The target is an SDR family NAD(P)-dependent oxidoreductase from Actinomycetospora, or possibly one domain of it: MGELDGRVFLVVGGAGGTGRAIVDALVADGAGVEIVDEDDVAAREAARRHGGPLGRVSARPLEPDACADVVRRVVTTVVADRGLLDGVVTVDRDESETVAVLRAARAPLRASRRAAVVLVGDASDQASALARWLADDGVRVNSVGEGQDPADTAHAVRFLLSDAADRVTGARWPAADRTAAVPRHSGRVPG

The starting binder is a nanobody, numbered sequentially rather than by an antibody scheme: QVQLQESGGGLVQAGGSLRLSCAVSGSTLSSYEIGWYRQAPGKQREFVASIDNDGNTYYRDSVKGRFTISRDNAKNTVYLQMNSLKPEDTAVYYCNASRLRGLSLSGLEDYWGQGTQVTVSS

Predicted starting complex, target first:
Amino acid sequence: MGELDGRVFLVVGGAGGTGRAIVDALVADGAGVEIVDEDDVAAREAARRHGGPLGRVSARPLEPDACADVVRRVVTTVVADRGLLDGVVTVDRDESETVAVLRAARAPLRASRRAAVVLVGDASDQASALARWLADDGVRVNSVGEGQDPADTAHAVRFLLSDAADRVTGARWPAADRTAAVPRHSGRVPG
Amino acid sequence: QVQLQESGGGLVQAGGSLRLSCAVSGSTLSSYEIGWYRQAPGKQREFVASIDNDGNTYYRDSVKGRFTISRDNAKNTVYLQMNSLKPEDTAVYYCNASRLRGLSLSGLEDYWGQGTQVTVSS
């Protein structure tokens, strides 16, 4: 059983770079993924790569400056097509886009049994505020710094979305560990 | 100032029904997403049902098929019809009105009622 088997995630900015690595990791754990990205060609290509039996990936275009009604329609369509929404990942998105997405996703997320949100980028203040807003909904919100190896970022995101992180909310997850080059620190996790 | 007043709680036998009301004053209901939450003794408050600005409804799995949320904008009131009640539905039920003005977290409005007790006896 994959850690995320049967779960459905929306990945905003999932078409390339770090977003692609995140999508790959989630699908490898059995999740269904909806990619939302302004680069429609890249998003559809990413979706085609994951047409196998481990998970189901589809893609929708969404401009970064889309108005709230457009964002709401995209989220509503994802929920209608998938039946549920168990989490949202945003990749290097500003506050207004992040807020628009989560405003639209709040209702399906709080109906989920294990909903979680991860903001990738310099978003720790946003994650703290959103975690407080969604605390009574049982929706966890965390951030992961960008600028590290995309694979390492993807593993952190996958962890934060999983049940293993069920007590983690409002946290800034570490970026690249600068002490990883020092062998004596191989068994330590910076806080 | 926005105020929420819940009503309709009480004691009911298992299998029975109750209808909760949440009356909104100080603003129009249509501006808010309205949710019902509940808190049993010693437990965290948990989501039950919501109705968004477009009228879409959402339910926690444990109540889906038994509870129905609805709104009456003319009366500025949201209802929670609770059917087939079980002892585990016993809790204080709270109404929540929330809205996010604009696209900044500083525009978050979040209002809670005082709660109404629902007790389901076996």
């Amino acid at each position: 059983m994959g850690e995320l088997d049967g779960r459905v995630f929306l990945v905003v900015g999932g078409a390339g770079g770090t977003g692609r690595a995140i999508v790959d990791a989630l699908v490898a754990d059995g999740a269904g993924v909806e990619i939302v990205d302004e680069d429609d060609v890249a998003a559809r290509e990413a979706a085609r790569r994951h047409g196998g039996p481990l998970g189901r990936v589809s893609a929708r275009p969404l401009e970064p400056d889309a108005c709230a009604d457009v964002v709401r329609r995209v989220v509503t369509t994802v929920v209608a097509d998938r039946g549920l929404l168990d989490g949202v990942v945003t990749v290097d998105r500003d506050e207004s886009e992040t807020v628009a997405v989560l405003r639209a996703a709040r209702a399906p997320l709080r109906a989920s049994r294990r909903a979680a949100v991860v903001l990738v980028g310099d978003a720790s203040d946003q994650a703290s505020a959103l975690a407080r807003w969604l605390a009574d909904d049982g929706v966890r919100v965390n951030s992961v710094g960008e600028g590290q190896d995309p694979a390492d970022t993807a593993h952190a995101v996958r962890f934060l979305l999983s049940d293993a992180a069920d007590r983690v909310t409002g946290a800034r997850w570490p970026a690249a560990d600068r002490t990883a080059a020092v062998p004596r620190h191989s068994g330590r996790v910076p806080g | 100032q926005v105020q929420l007043q819940e009503s309709g709680g009480g004691l009911v036998q298992a299998g029975g029904s109750l209808r909760l009301s949440c009356a909104v004053s100080g603003s129009t209901l249509s501006s808010y997403e309205i949710g019902w939450y509940r808190q049993a003794p010693g437990k965290q408050r948990e989501f039950v049902a919501s109705i968004d600005n477009d009228g879409n409804t959402y339910y926690r799995d444990s109540v889906k098929g038994r509870f129905t949320i609805s709104r009456d904008n003319a009366k500025n009131t949201v209802y929670l019809q609770m059917n087939s009640l079980k002892p585990e539905d016993t809790a204080v039920y709270y109404c929540n009105a929330s809205r996010l003005r604009g696209l900044s977290l500083s525009g978050l409005e979040d209002y809670w009622g005082q709660g109404t007790q629902v007790t389901v006896s076996s």

The site is largely helical. The target's Arg72, Arg103, Arg106 and Arg110 supply positive charge, Glu95, Asp136 and Asp137 negative charge, and Val99, Leu130 and Trp133 nonpolar surface. The nanobody meets it with all three CDRs and part of its framework. Every structure and outcome here is predicted, with no binding experiment behind it. Each candidate is compared with the parent sequence, the best design up to that point.

The thing to know about E33L with G35D is that the pair greatly weakens the predicted interaction. No reliable pose emerges. In the parent, Glu33 in CDR1 forms a salt bridge with the target's Arg110, which Gly35 only grazes. Leucine cannot pair with that charge and aspartate may crowd the spot, but the two effects cannot be separated.

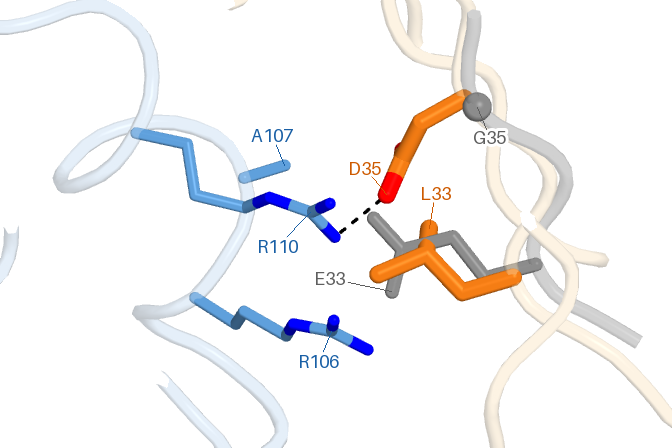
E33L and G35D near the target's Arg106, Ala107 and Arg110, with old side chains gray, new ones orange and target residues blue. Each close-up shows one of several predicted models, with close polar atoms joined by dashes; only those that persist from model to model count as bonds in the text.

Grafting S50W and L103Y onto the parent improves its predicted grip. In CDR2, position 50 trades a hydrogen bond to the target's Arg110 for packing against it. In CDR3, Tyr103 keeps leucine's contacts with the target's Ser96 and Ala100, extends to Ala68 and Arg103, and hydrogen-bonds to Asp69 and Arg72. That reach plausibly offsets the salt bridges lost at the binder's Glu33 and Asp54. Both mutations enter the parent.

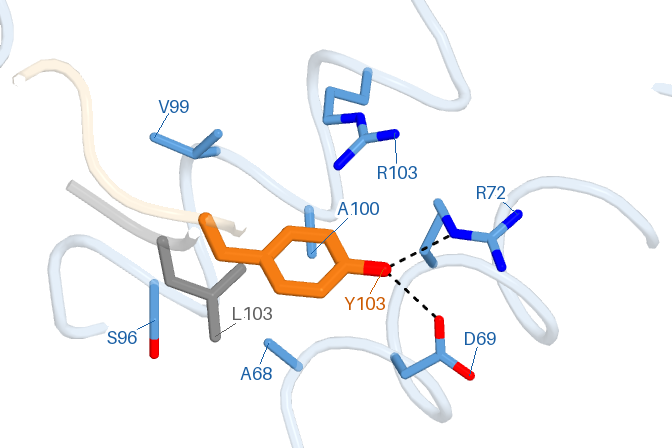
L103Y among the target's Ala68, Asp69, Arg72, Ser96, Ala100 and Arg103.

With L105M, S106I and L108V in CDR3, the predicted hold loosens sharply, leaving no dependable pose. The parent's Leu105 lies against the target's Glu95, Val99 and Leu130, its Ser106 brushes Glu95, and its Leu108 rests on Trp133. The replacements are all hydrophobic, which suggests that shape matters here as well.

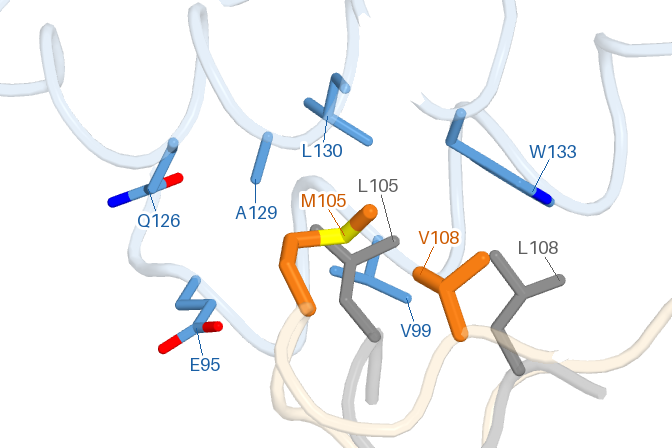
L105M and L108V beside the target's Glu95, Val99, Leu130 and Trp133.

When Y103L and S104T are modeled, the complex is strongly destabilized and its pose becomes uncertain. Leucine cannot make tyrosine's hydrogen bonds to the target's Asp69 and Arg72, and threonine adds a branch where the binder's Ser104 bonds to Glu95. Either change could contribute, and the parent stands.

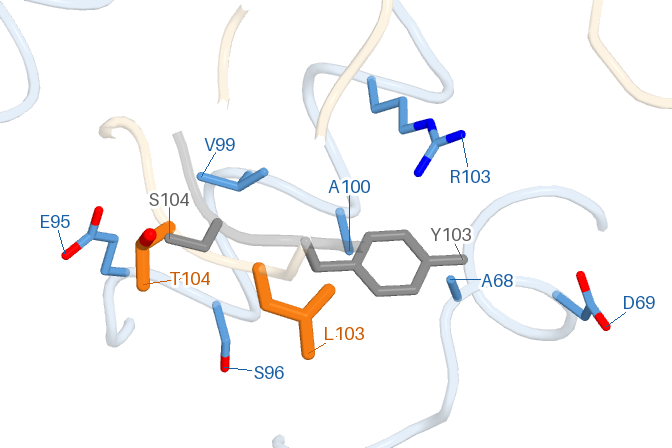
Y103L and S104T with the target's Asp69, Glu95, Ser96 and Ala100.

Together, L100V, L105I and L108Q greatly weaken the predicted interaction. There is no trustworthy pose to inspect. In the parent these leucines cover the target's Val99 and Arg103, Glu95 and Leu130, and Trp133, respectively. Shortening one, reshaping another and making the third polar may disrupt that packing.

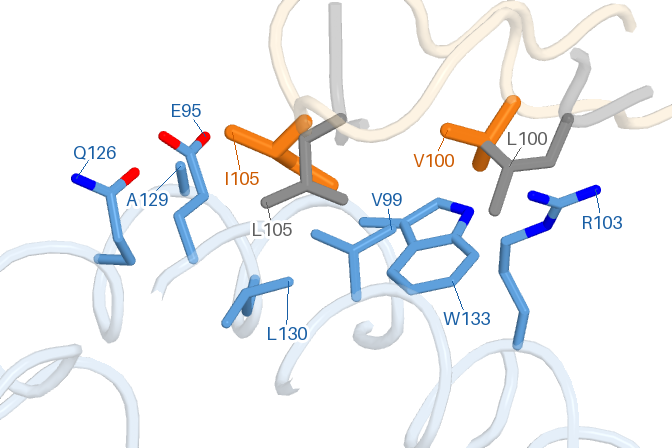
L105I and L100V near the target's Glu95, Val99, Arg103 and Leu130.

Grafting R101Y, Y103L and G107E onto the parent improves the modeled grip. The binder's Arg101 had no stable partner, whereas Tyr101 packs on the target's Ala68 and hydrogen-bonds to Asp69. It apparently takes over part of the job of Tyr103, whose replacement retreats to the target's Ser96 and Ala100. The backbones of binder residues 99, 101 and 107 now bond to the target's Arg103. Swapping a positive charge for a negative one overall may also suit this arginine-rich surface. All three are carried forward.

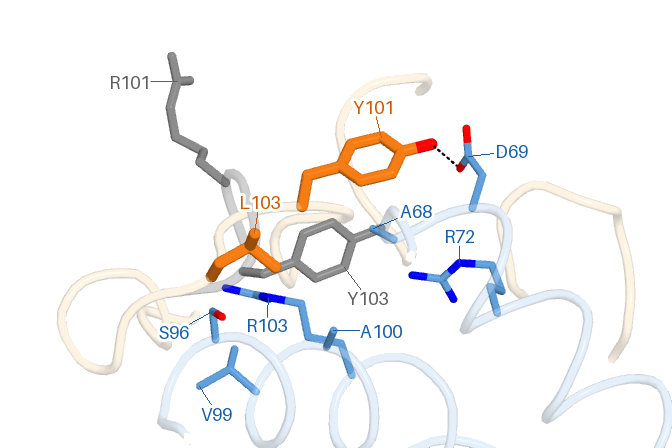
Y103L and R101Y facing the target's Ala68, Asp69, Ser96, Ala100 and Arg103.

With L103G and D110E, the computed hold loosens drastically and no clear pose survives. Glycine removes the side chain that lay on the target's Ser96 and Ala100. The binder's Asp110 had formed a salt bridge with Arg106 and a hydrogen bond with Trp133; glutamate keeps the charge but may be too long for that geometry.

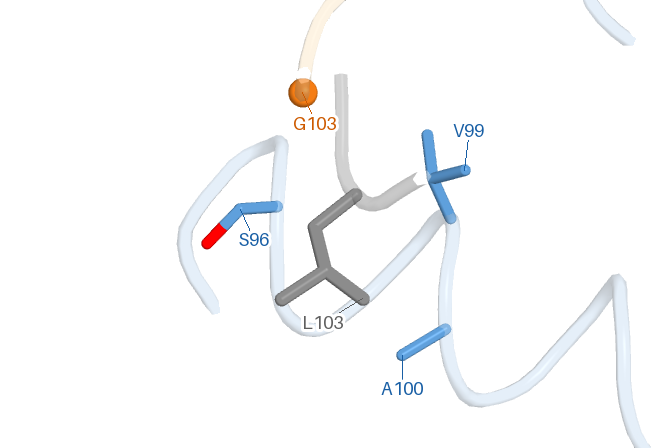
L103G beside the target's Ser96, Val99 and Ala100.

When R99Y and S104P are modeled, the complex is greatly destabilized. Binder position 99 keeps its backbone bond to the target's Arg103, and position 104 still only skims Glu95. Elsewhere, Tyr101 loses its bond to Arg103 and framework packing on Asp136 disappears, though other contacts form. Proline may distort the loop, but the contacts do not settle the cause.

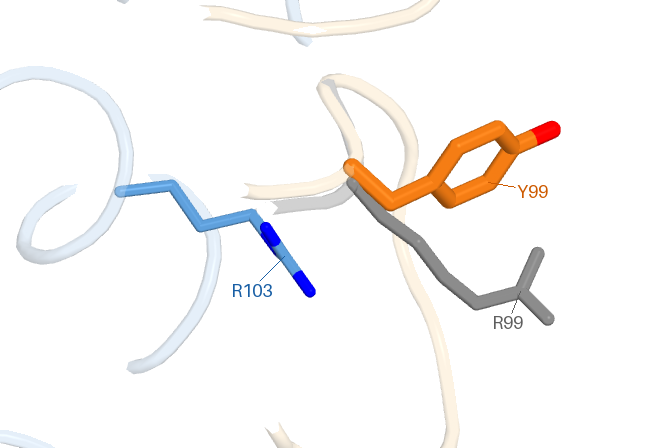
R99Y next to the target's Arg103.

The thing to know about G102D is that it weakens the predicted interaction. An acid near the target's Arg103 looks attractive, yet aspartate merely keeps glycine's backbone bond and forms no salt bridge. The binder's neighboring Tyr101 loses its own bond to that arginine, suggesting that a side chain here disturbs the loop.

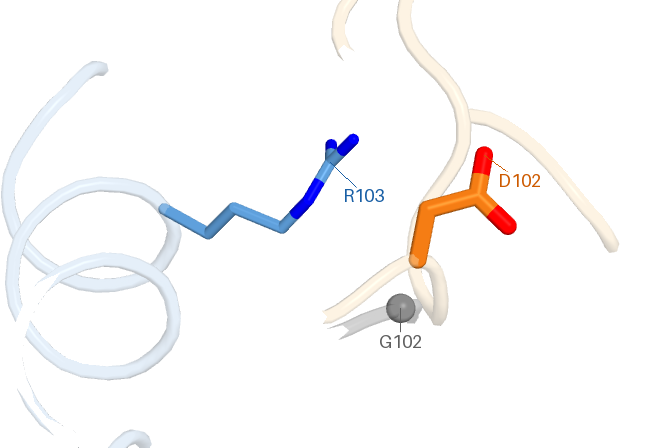
G102D next to the target's Arg103.

Grafting G102W onto the parent loosens its predicted grip severely. Tryptophan packs on the target's Val99, Arg103 and Trp133, but the backbone bonds to Arg103 from binder positions 99 and 102 go, as does framework packing on Asp136. Since aspartate also does harm, the loop probably needs glycine's small size or backbone freedom.

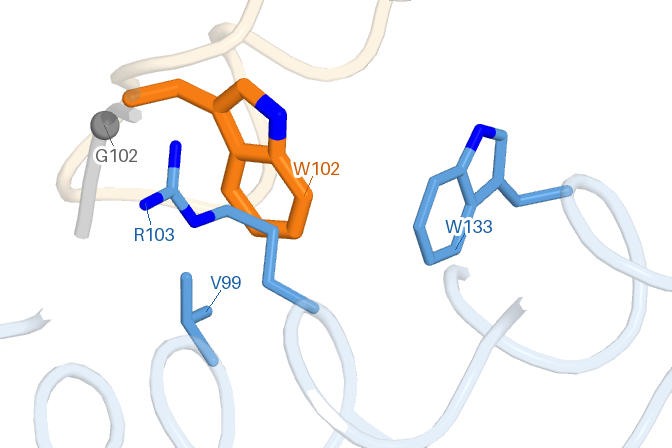
G102W against the target's Val99, Arg103 and Trp133.

With W50S, the predicted hold tightens. Tryptophan had packed on the target's Arg110, while serine makes only glancing contact with it and Ala107. The binder's Glu33 switches its salt bridge from Arg72 back to Arg110, Asp54 pairs with Arg72, and Phe47 packs on Ala111. In this parent, the bulky ring seems to obstruct its neighbors. The reversion is kept.

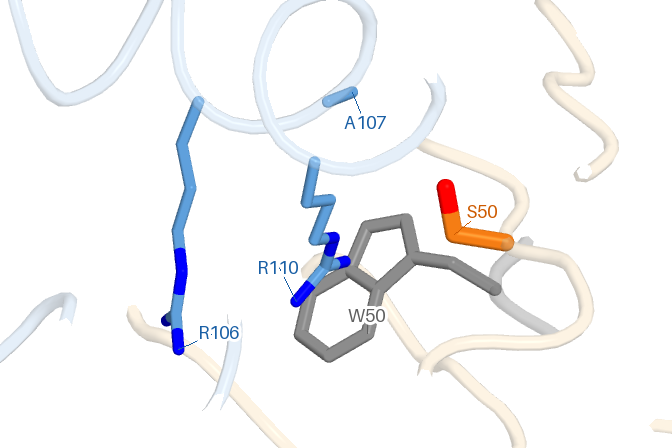
W50S near the target's Arg106, Ala107 and Arg110.

When S50G and S98Y are modeled, the complex is stabilized. Tyr98 in CDR3 replaces serine's hydrogen bond to the target's Arg106 with packing on Arg106 and Trp133, both good partners for an aromatic ring. Gly50 hardly meets the target's Arg110. The framework's Arg60 gains a bond to the backbone of Asp137, while Glu33 loses its salt bridge. Neither mutation can take sole credit, and both join the parent.

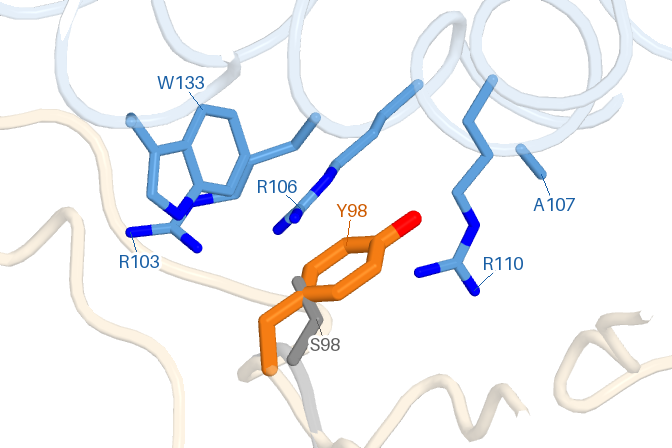
S98Y with the target's Arg106, Arg110 and Trp133.

The combination of Y101G, S104T and L105I leaves the predicted interaction about the same. Gly101 gives up the target's Ala68 and Asp69 but keeps the backbone bond to Arg103. Thr104, like serine, makes only light contact. Ile105 preserves leucine's hold on Glu95, Gln126 and Ala129 and adds Asp125. S104T and L105I are thus tolerable in this setting, despite their earlier showings. The parent is retained.

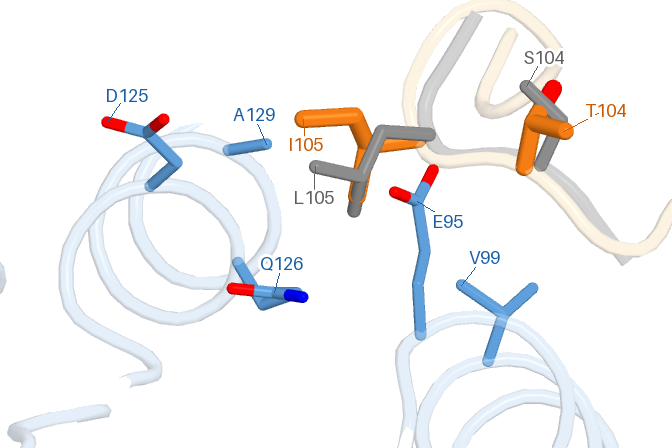
L105I and S104T near the target's Glu95, Asp125, Gln126 and Ala129.

Grafting G50L, G102Y and L103F onto the parent greatly loosens its modeled grip. Leu50 gains packing on the target's Ala107, and Phe103 reaches beyond Ser96 to Ala68 and Ala100. However, Tyr102 loses glycine's backbone bond to the target's Arg103, and the framework's Arg60 loses its backbone partners. Position 102 is the natural suspect, though bulk at 50 may contribute.

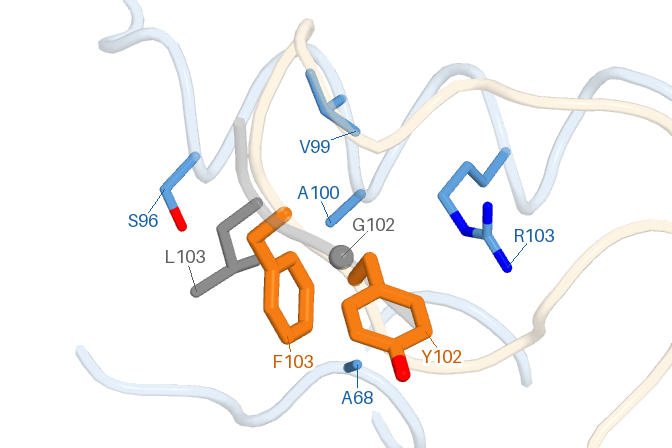
L103F and G102Y beside the target's Ala68, Ser96, Ala100 and Arg103.

With L100I, L103V and E107D, the predicted hold is essentially unchanged, so the parent stays. Ile100 only brushes the target's Arg72, on which leucine packed. Val103 still rests on Ser96, and Asp107 keeps the backbone bond to the target's Arg103. These conservative swaps appear to preserve what matters.

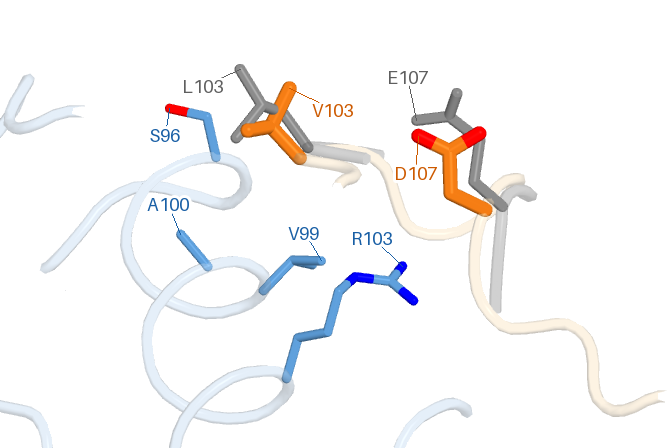
L103V and E107D near the target's Ser96, Ala100 and Arg103.

When G50S, L108Y and D110Y are modeled, the complex is heavily destabilized, with no credible pose. Serine at 50 has served in earlier parents, so suspicion falls on the tyrosines. One may overfill the space where the binder's Leu108 meets Ala129, Leu130 and Trp133; the other removes the charge that paired with the target's Arg106.

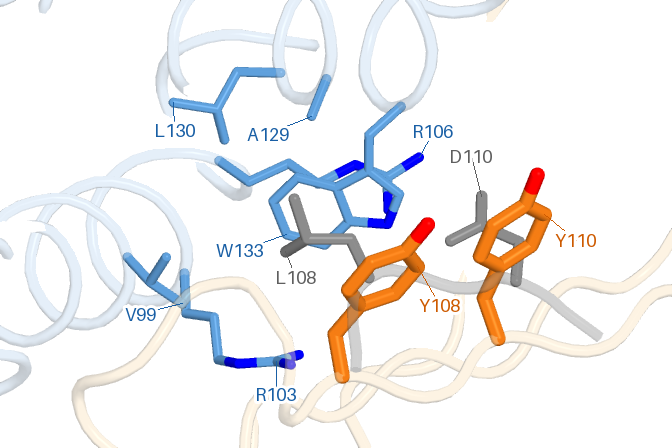
L108Y and D110Y, laid onto the parent's pose, beside the target's Arg106, Ala129, Leu130 and Trp133.

The best design overall carries S50G, S98Y, R101Y and G107E. It is predicted to bind far better than the start, with a confidently modeled interface: QVQLQESGGGLVQAGGSLRLSCAVSGSTLSSYEIGWYRQAPGKQREFVAGIDNDGNTYYRDSVKGRFTISRDNAKNTVYLQMNSLKPEDTAVYYCNAYRLYGLSLSELEDYWGQGTQVTVSS

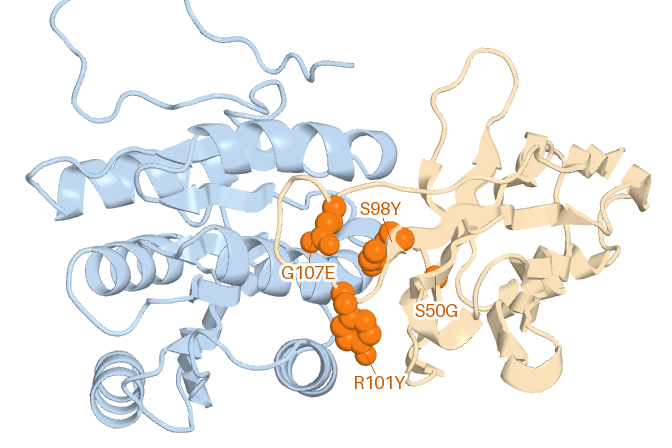
The whole final complex, with the target pale blue, the binder pale orange and side chains that differ from the start as orange spheres.

The predictions favor a CDR3 that offers backbone hydrogen bonds to the target's Arg103, from binder positions 99, 101, 102 and 107, with glycine at 102. Around the target's Trp133 and Arg106, they favor an aromatic ring at binder position 98, leucine at 108 and aspartate at 110, although none of these was varied alone. Leucine or isoleucine at 105 suits the surface by the target's Glu95, and a modest aliphatic side chain at 103 suffices against Ser96. Tyrosine at 101 fits the target's Ala68 and Asp69 but appears dispensable.

Outside CDR3, the modeled interface rests on the binder's Tyr37, Arg45, Phe47, Tyr58 and Arg60, which meet the target from Ala107 to Ala111 and at Asp136 and Asp137. A small residue at binder position 50 seems to leave them room. The predictions argue against a side chain at 102, bulk at 50 in the later designs, and combinations that replace the binder's Leu108 or Asp110. Extra packing is not favored when it costs the loop its backbone bonds.